# Editing a nanobody against an antibiotic biosynthesis monooxygenase

Our target was an antibiotic biosynthesis monooxygenase from Gammaproteobacteria.

Target sequence: MITRIRQGRTRPGQAGEYEPLLLEHVFPEIAARALSGWLGYELLRRERSHEVEFVTIMHFDDQAALHTFDHLDGSAEGVPPEARTLLAHFDSLSSHYRTVAVRAGGHTT

Starting nanobody, numbered sequentially along the chain: QWQLVESGGGLVQAGGSLRLSCTASGFLLSKYANGWYRQTAGNEREWVAAIYITGYTAYADSVKGRFTISRDNAKNTVYLQMNSLKPEDTAVYYCAASQSFYIRSPNGYQYWGQGTPVTVSS

This is the structural model for those sequences.
Amino acid sequence: MITRIRQGRTRPGQAGEYEPLLLEHVFPEIAARALSGWLGYELLRRERSHEVEFVTIMHFDDQAALHTFDHLDGSAEGVPPEARTLLAHFDSLSSHYRTVAVRAGGHTT
Amino acid sequence: QWQLVESGGGLVQAGGSLRLSCTASGFLLSKYANGWYRQTAGNEREWVAAIYITGYTAYADSVKGRFTISRDNAKNTVYLQMNSLKPEDTAVYYCAASQSFYIRSPNGYQYWGQGTPVTVSS
């Protein structure tokens, strides 16, 4: 499994538009492609002194699945145009990790 | 064999309306974002409008409020309703399809139609 991570920080006052744009447009559009080996996403939010930080995390079966996604949208521009206009900063390149372990939390004994 | 075929172009007076259609064969248009582009002689293709797989729409500032993109998945067809036409809208209009978010760049499209000419007379 491969994990793809990208960070961005919104322009002042834009987090309220940015978050629903990702949840209601960007990620539903990616899911609707039905790309083989795309396993889903996580979206993280953190308030900071002068900005709101978002981390997008996507999961892929393998390198081939990641390559297929990156060929479509993984260029140096990396961020959908509608989302890019709301960001003050974003990673120019995504970070890619081989997922070594995932474990669901246990119940009490 | 895939194909995109535009229709509905023609000659219209300024202030008039046209409805362009683009029908796909050989693939399901509902699995792609679809865009309309236009081109005048000697210039690059200019993005006009797009409809995403989920139905989300976007428009160039120059056509916002005058043009409406829509899609009929049962007919495998996308439409561009062009109202309040101006002489500046005169161009060859192209339909295109992509699975990329780079729908505002002509280099990001997998499929192109042959174009339908639109002339707006003053």

Every structure and binding effect here was inferred by computation, and none was observed in an experiment.

## Y52K and R104G

The starting nanobody was our reference, the design to beat. The first mutant replaced its Tyr52 in CDR2 with lysine and its Arg104 in CDR3 with glycine. Neither had contacts we could assign, because the reference could not be placed reliably on the target.

Predicted binding was weaker. The mutant had no dependable placement either, so the structures offered no explanation.

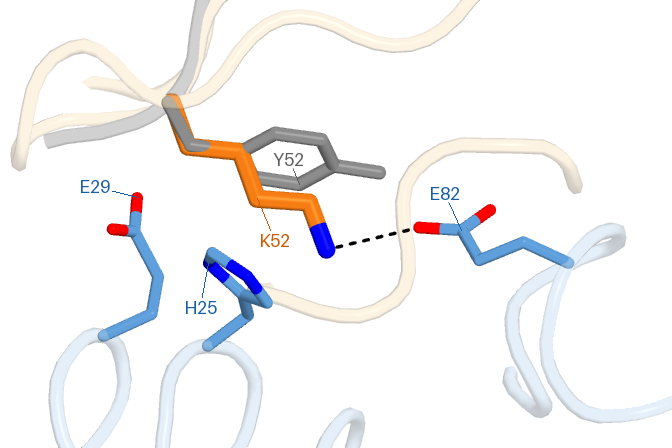
Y52K near target His25, Glu29 and Glu82, with the old side chain gray, the new one orange and target residues blue. Dashes in these pictures mark polar contacts in a single prediction; the text follows the consensus of the predictions, so the two can differ.

## I53V, Y56R and S100L

Back on the starting nanobody, Ile53 became valine, Tyr56 arginine and Ser100 leucine. Their original partners were likewise unknown.

The combination was expected to reduce affinity. With no settled binding mode, we could not tell which edit mattered.

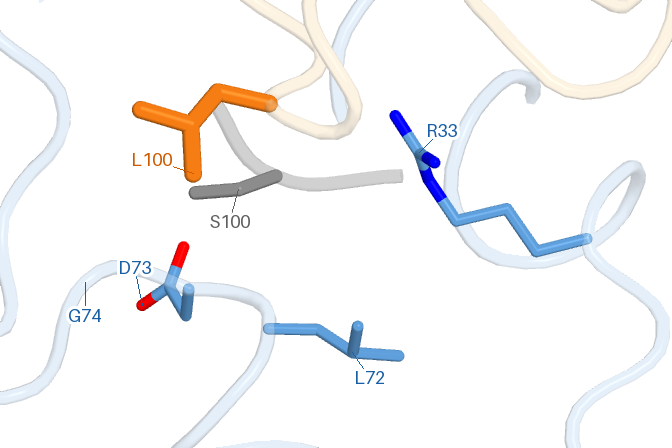
S100L beside target Arg33, Leu72, Asp73 and Gly74.

## Y56E and F101W

Next, still without contacts to go on, binder Tyr56 became an acidic glutamate and Phe101 a bulkier tryptophan.

This was a predicted loss, and the reference stayed. The mutant's position on the target remained too uncertain to suggest a cause.

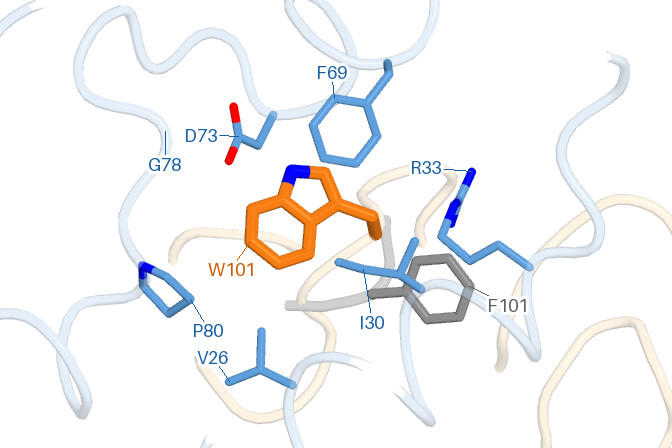
F101W near target Ile30, Arg33 and Phe69, with the old binder laid onto the new pose.

## I53V, Y102F and G108D

Here binder Ile53 shrank to valine, Tyr102 lost its hydroxyl and Gly108 became aspartate. None had an identifiable partner beforehand.

This mutant was expected to be a stronger binder, and it became the reference. Now we had an interface to read. Binder Phe102 lay against target His25, Val26, Glu29, Ile30 and Pro80. Binder Val53 hydrogen-bonded through its backbone to target Glu29 and leaned on target Arg33, while binder Asp108 met target Gly74. A largely nonpolar site might favor phenylalanine, which has no hydroxyl to bury, but the three edits shared the credit.

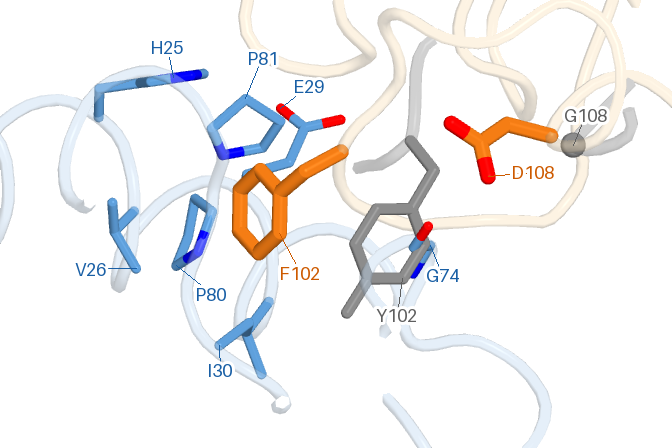
Y102F and G108D with target His25, Val26, Ile30, Gly74 and Pro80, the old binder laid onto the new pose.

## F101V

Binder Phe101 then became valine. It had nestled among target Ile30, Arg33, Leu35, Phe69, Leu72 and Asp73, with a backbone-to-backbone hydrogen bond to that Leu72.

Predicted binding was much weaker, and the edit was dropped. The complex no longer had a reliable arrangement. Valine is hydrophobic too, but it is short and branches next to the backbone, so it probably could not reach far enough into this pocket.

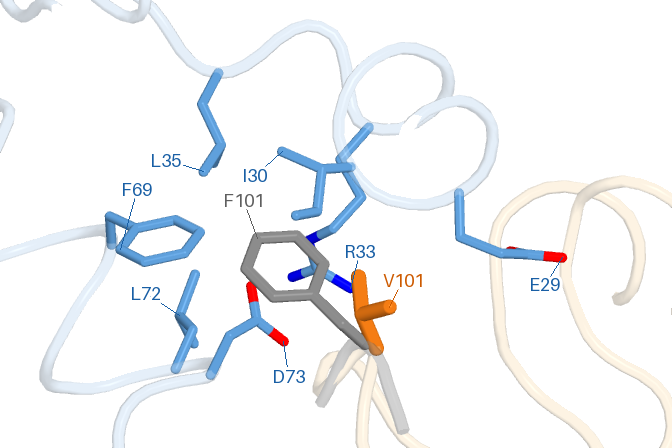
F101V among target Ile30, Arg33, Leu35, Phe69 and Leu72.

## I103G

Two positions along CDR3, glycine replaced Ile103, which had made no consistent contact with the target.

The result was a large predicted gain, and we had a new reference. Yet Gly103 only grazed target Asp73 and Gly74, so direct contact hardly explained it. Perhaps shedding bulk, or gaining glycine's backbone freedom, let the loop seat its neighboring side chains more comfortably.

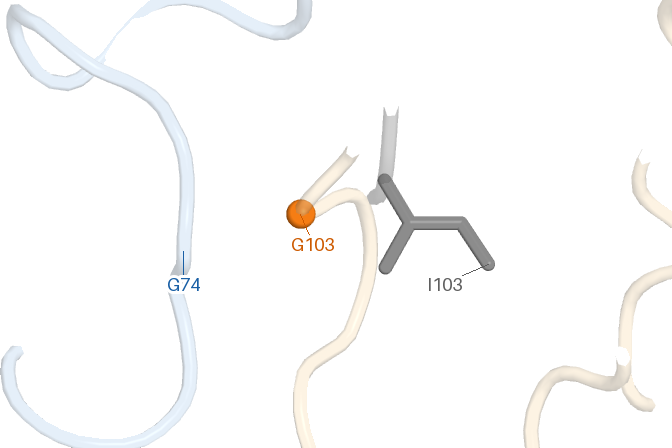
I103G next to target Gly74.

## Y56R and S100G

This mutant put arginine at binder position 56 and glycine at 100. Tyr56 had rested on target Leu21 and His25. Ser100 had hydrogen-bonded to the backbone of target Leu72 and, through its own backbone, to target Arg33.

The pair was expected to reduce affinity sharply and was not kept. Arg56 touched and hydrogen-bonded to target His25 but missed Leu21, and Gly100 retained only the bond to target Arg33. Elsewhere, binder Tyr52 lost its hydrogen bond to target Glu82, and binder Phe102 left target Ile30. Both loops seemed to have loosened, and either edit could have contributed.

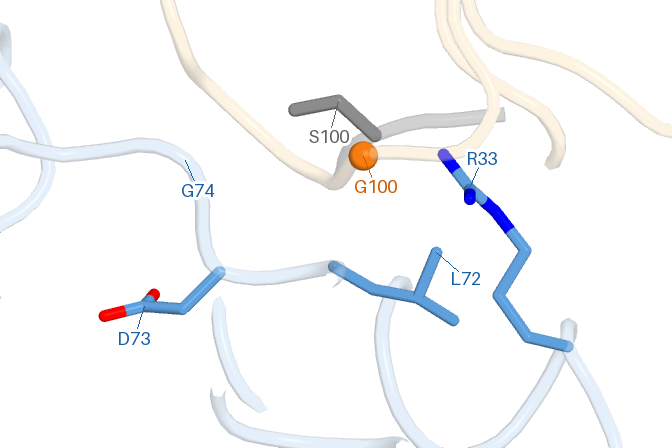
S100G with target Arg33, Leu72, Asp73 and Gly74.

## Y56L and G103T

Now binder Tyr56, lying on target Leu21 and His25, became leucine. Binder Gly103, just brushing target Asp73 and Gly74, became threonine.

A large predicted loss followed, and the mutant could not be placed with confidence. Leucine may have been a poor substitute for a flat ring, or threonine may have restored the crowding of the similarly branched isoleucine. The reference stood.

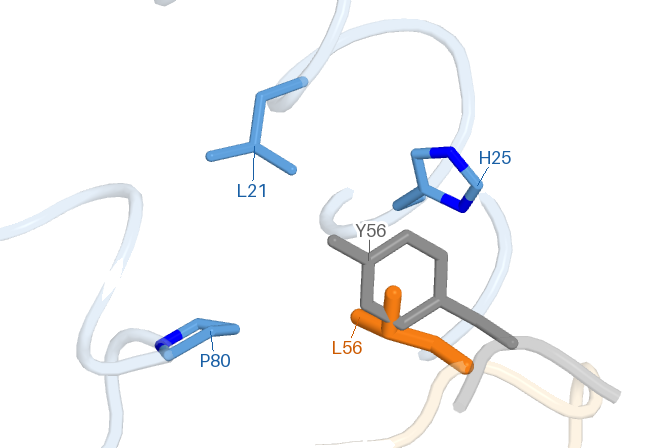
Y56L near target Leu21, His25 and Pro80.

## F101Y and R104G

Binder Phe101, in the pocket around target Ile30, Phe69 and Leu72, gained a hydroxyl. Glycine replaced binder Arg104, which had lain against target Pro81 and formed a salt bridge with target Glu82.

This mutant was expected to be a weaker binder and was set aside. Tyr101 stayed in the pocket but lost target Leu35, Asp73 and the backbone bond to Leu72. Gly104 merely skimmed the surface, and target Glu82 lost both the salt bridge and its hydrogen bond from binder Tyr52. Either a polar group in a greasy pocket or the missing charge pair could have been responsible.

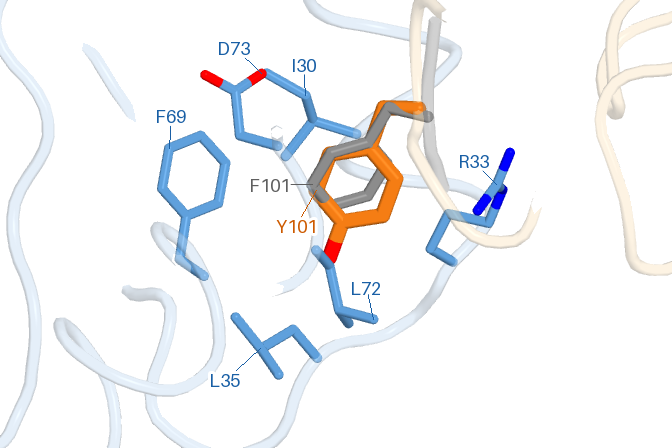
F101Y among target Ile30, Leu35, Phe69, Leu72 and Asp73.

## F102S

Serine next replaced binder Phe102, whose ring had spanned target His25, Val26, Glu29, Ile30 and Pro80.

Predicted binding was far weaker, so phenylalanine stayed. Ser102 reached only target Pro80. Because this edit came alone, it was our clearest evidence that the site probably needed a large nonpolar side chain to reach the target helix.

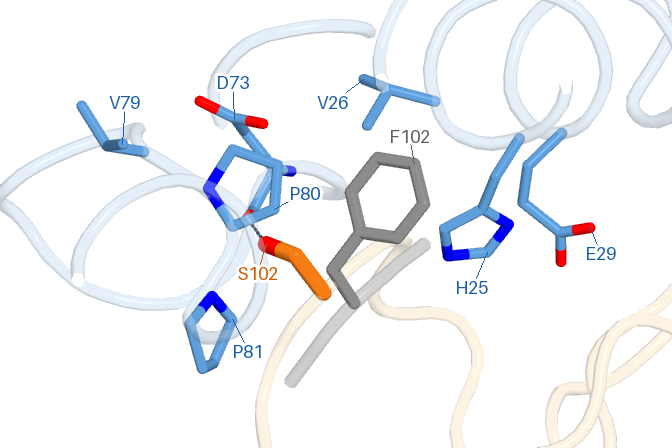
F102S with target His25, Val26, Glu29 and Pro80.

## A58S and Q99E

Binder Ala58, in faint contact with target Glu82, became serine. Binder Gln99, whose backbone hydrogen-bonded to target Arg33, became glutamate.

Together they were expected to enhance affinity, and both entered the reference. Ser58 now pressed against target Glu82 and hydrogen-bonded to it, a natural pairing of hydroxyl and carboxylate. Glu99 simply kept the backbone bond. The contacts pointed toward serine, although this mutant alone could not separate the edits.

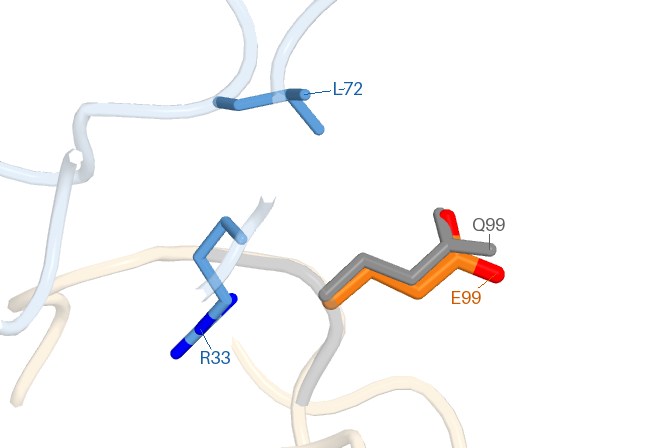
Q99E beside target Arg33 and Leu72.

## S98R, F102Q and R104P

In CDR3, Ser98 became arginine, Phe102 glutamine and Arg104 proline. Ser98 had lightly touched target Arg33. Phe102 had filled its nonpolar site, by now with a backbone-to-backbone bond to target Asp73, and Arg104 had held target Pro81 and Glu82.

The predicted loss was large, and the reference stood. The nanobody adopted a different pose: Arg98 formed a salt bridge with target Glu82, Pro104 met target Glu77 and Pro81, and Gln102 only brushed target His71, Glu77 and Gly78. A new charge pair apparently could not make up for the original anchors.

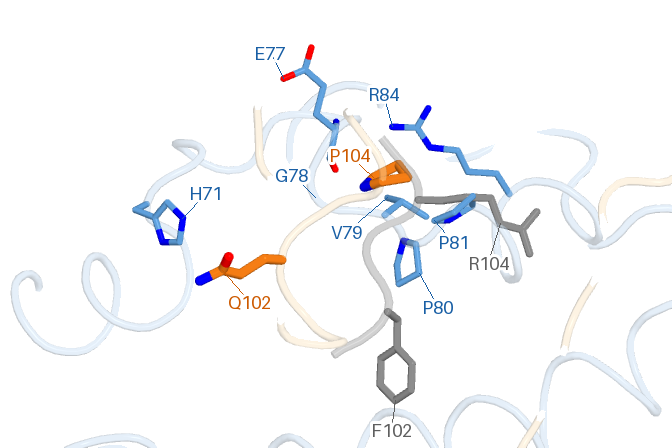
F102Q and R104P near target His71, Glu77, Gly78 and Pro81, with the old binder laid onto the new pose.

## S100L and F101L

Two binder neighbors then became leucines. Ser100 had hydrogen-bonded to target Arg33 and Leu72, and Phe101 had contacted target Ile30, Arg33, Phe69, Leu72 and Asp73.

Predicted binding was stronger, making this the reference. Leu100 traded the hydrogen bonds for packing against target Leu72 and Gly74. Leu101 kept those pocket contacts and the backbone bond to target Leu72. Elsewhere, binder Tyr52 settled against target Glu82 and binder Phe102 against target Ser75, while binder Val53 stopped packing against target Glu29, Ala32 and Arg33.

We could not credit either leucine alone. Still, set beside valine, the result suggested that position 101 needed hydrophobic reach more than an aromatic ring.

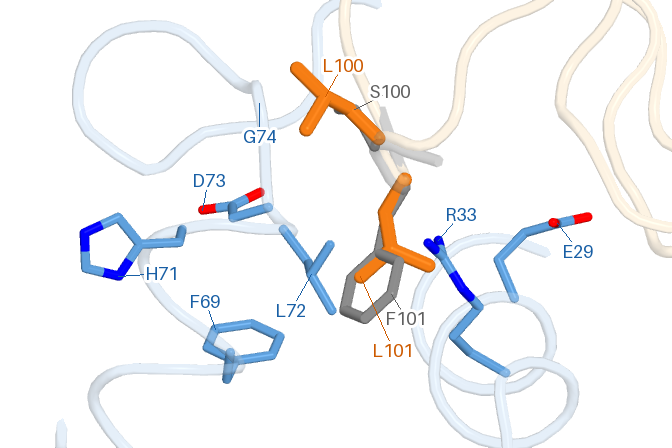
F101L and S100L with target Arg33, Phe69, Leu72, Asp73 and Gly74.

## T54N and F102Y

Binder Thr54 became asparagine, and Phe102 returned to tyrosine. Thr54 had sat against target Pro28 and Glu29, bonding to the latter through both backbone and side chain. Phe102 had touched target Val26, Glu29, Ile30, Ser75 and Pro80.

This mutant was expected to be a much weaker binder and was discarded. It had no trustworthy placement, like the earlier designs carrying Tyr102. That fitted a penalty for burying the hydroxyl, though asparagine might also have disrupted the bonds to target Glu29.

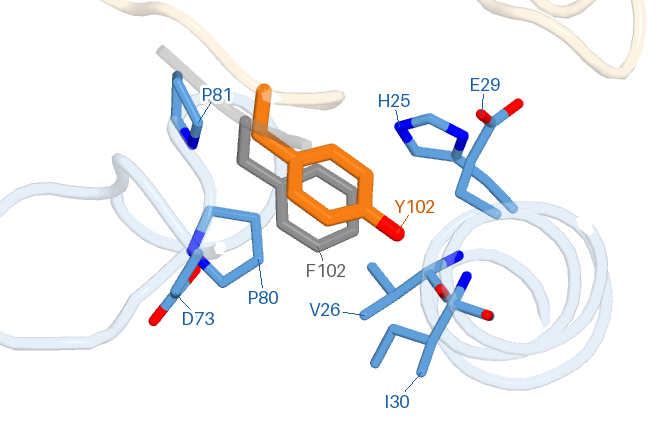
F102Y near target Val26, Glu29, Ile30 and Pro80, with the mutant laid onto the reference pose.

## E99Q

Binder Glu99, which held target Arg33 through its backbone, went back to glutamine.

Predicted binding was essentially unchanged, and the reference kept glutamate. Gln99 made the same backbone bond, so charge seemed to matter little here. That made A58S the likelier source of the earlier predicted gain.

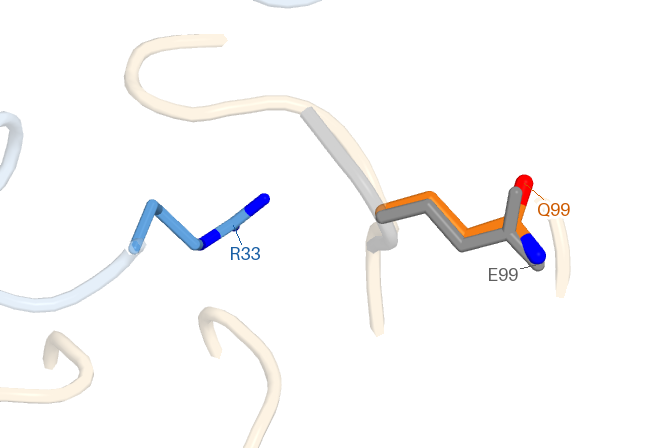
E99Q beside target Arg33.

## Y52H, Y56N and F102Q

Three binder aromatics changed: Tyr52 to histidine, Tyr56 to asparagine and Phe102 to glutamine. Tyr52 had contacted target His25, Glu29 and Glu82, hydrogen-bonding to the last. Tyr56 had covered target Leu21 and His25, and Phe102 the site around target Val26, Ile30 and Pro80.

These edits were expected to reduce affinity greatly, and none was retained. No convincing binding mode emerged. Smaller polar side chains probably gave up too much packing surface, and the Ser102 result suggested that losing that ring might alone have sufficed.

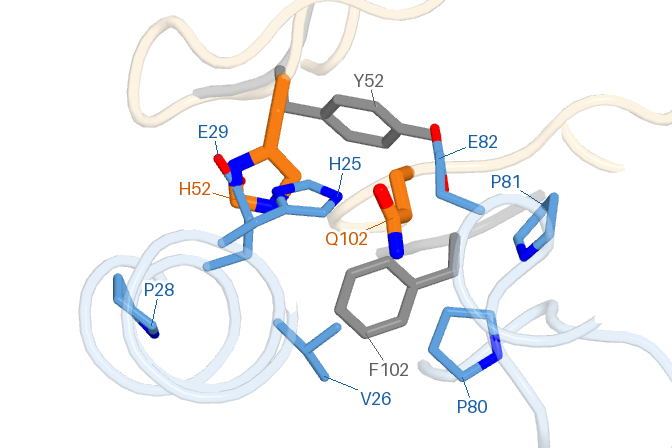
F102Q and Y52H near target His25, Val26, Glu29, Pro80 and Glu82, with the mutant laid onto the reference pose.

## Y52E, S58R and G103R

Binder Tyr52 became glutamate, while Ser58 and Gly103 became arginines. The first two had hydrogen-bonded to target Glu82, and the glycine had grazed target Asp73 and Gly74.

This brought a large predicted loss, leaving the reference in place. Without a reliable complex, we could only speculate: Glu52 might have been repelled by target Glu29 and Glu82, and the arginines might have crowded sites suited to small residues.

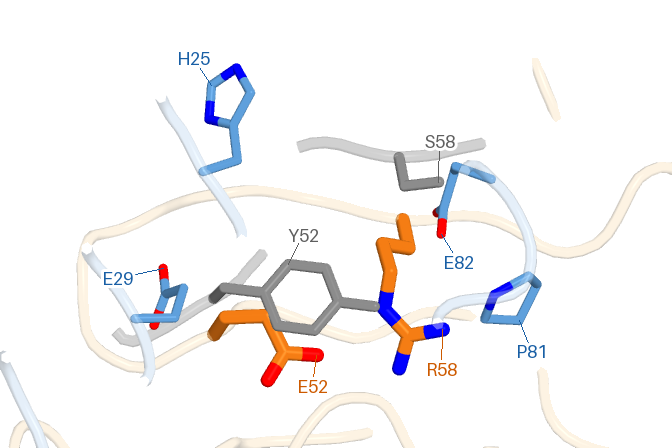
Y52E and S58R with target His25, Glu29, Pro81 and Glu82.

## The final design and what the predictions favored

The best design overall was the reference established by S100L and F101L, which also carried I53V, A58S, Q99E, Y102F, I103G and G108D. It had a confidently modelled interface and was expected to be a much stronger binder than the starting nanobody.

Final sequence: QWQLVESGGGLVQAGGSLRLSCTASGFLLSKYANGWYRQTAGNEREWVAAIYVTGYTSYADSVKGRFTISRDNAKNTVYLQMNSLKPEDTAVYYCAASELLFGRSPNDYQYWGQGTPVTVSS

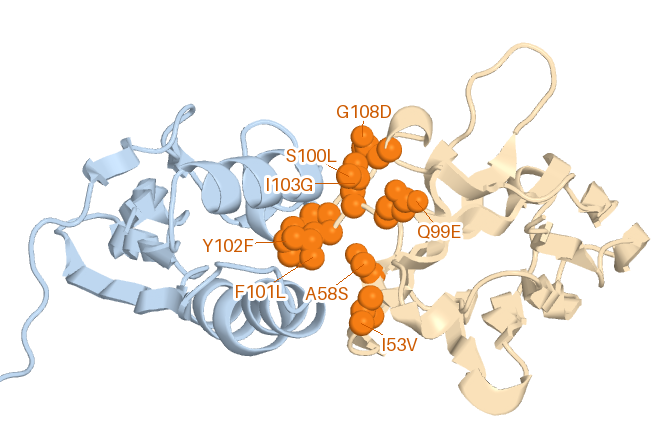
The whole final complex, with the target pale blue, the binder pale orange and side chains that differ from the start as orange spheres.

So what did this target want? In CDR3, the predictions favored a hydrophobic run: Leu100 against target Leu72 and Gly74, leucine or phenylalanine at 101 reaching target Ile30 and Phe69, and Phe102 between target Val26, Ile30 and Pro80. Backbone bonds tied this run to target Leu72 and Asp73. Binder Gly103 followed, probably supplying room or flexibility, and binder Arg104 paired with target Glu82. Position 99 worked through its backbone and accepted glutamate or glutamine.

In CDR2, the predictions favored hydroxyls facing the target's acids, with Thr54 at target Glu29 and both Tyr52 and Ser58 at target Glu82, plus the Tyr56 ring over target Leu21 and His25. These preferences, like those at 100 and 104, rested on combined edits and were less certain.

The clearest things to avoid in the binder were valine at 101, serine at 102 and isoleucine at 103. More tentatively, the predictions disfavored other polar groups at 101 and 102, other side chains at 103, and edits that stripped target Glu29 or Glu82 of their partners.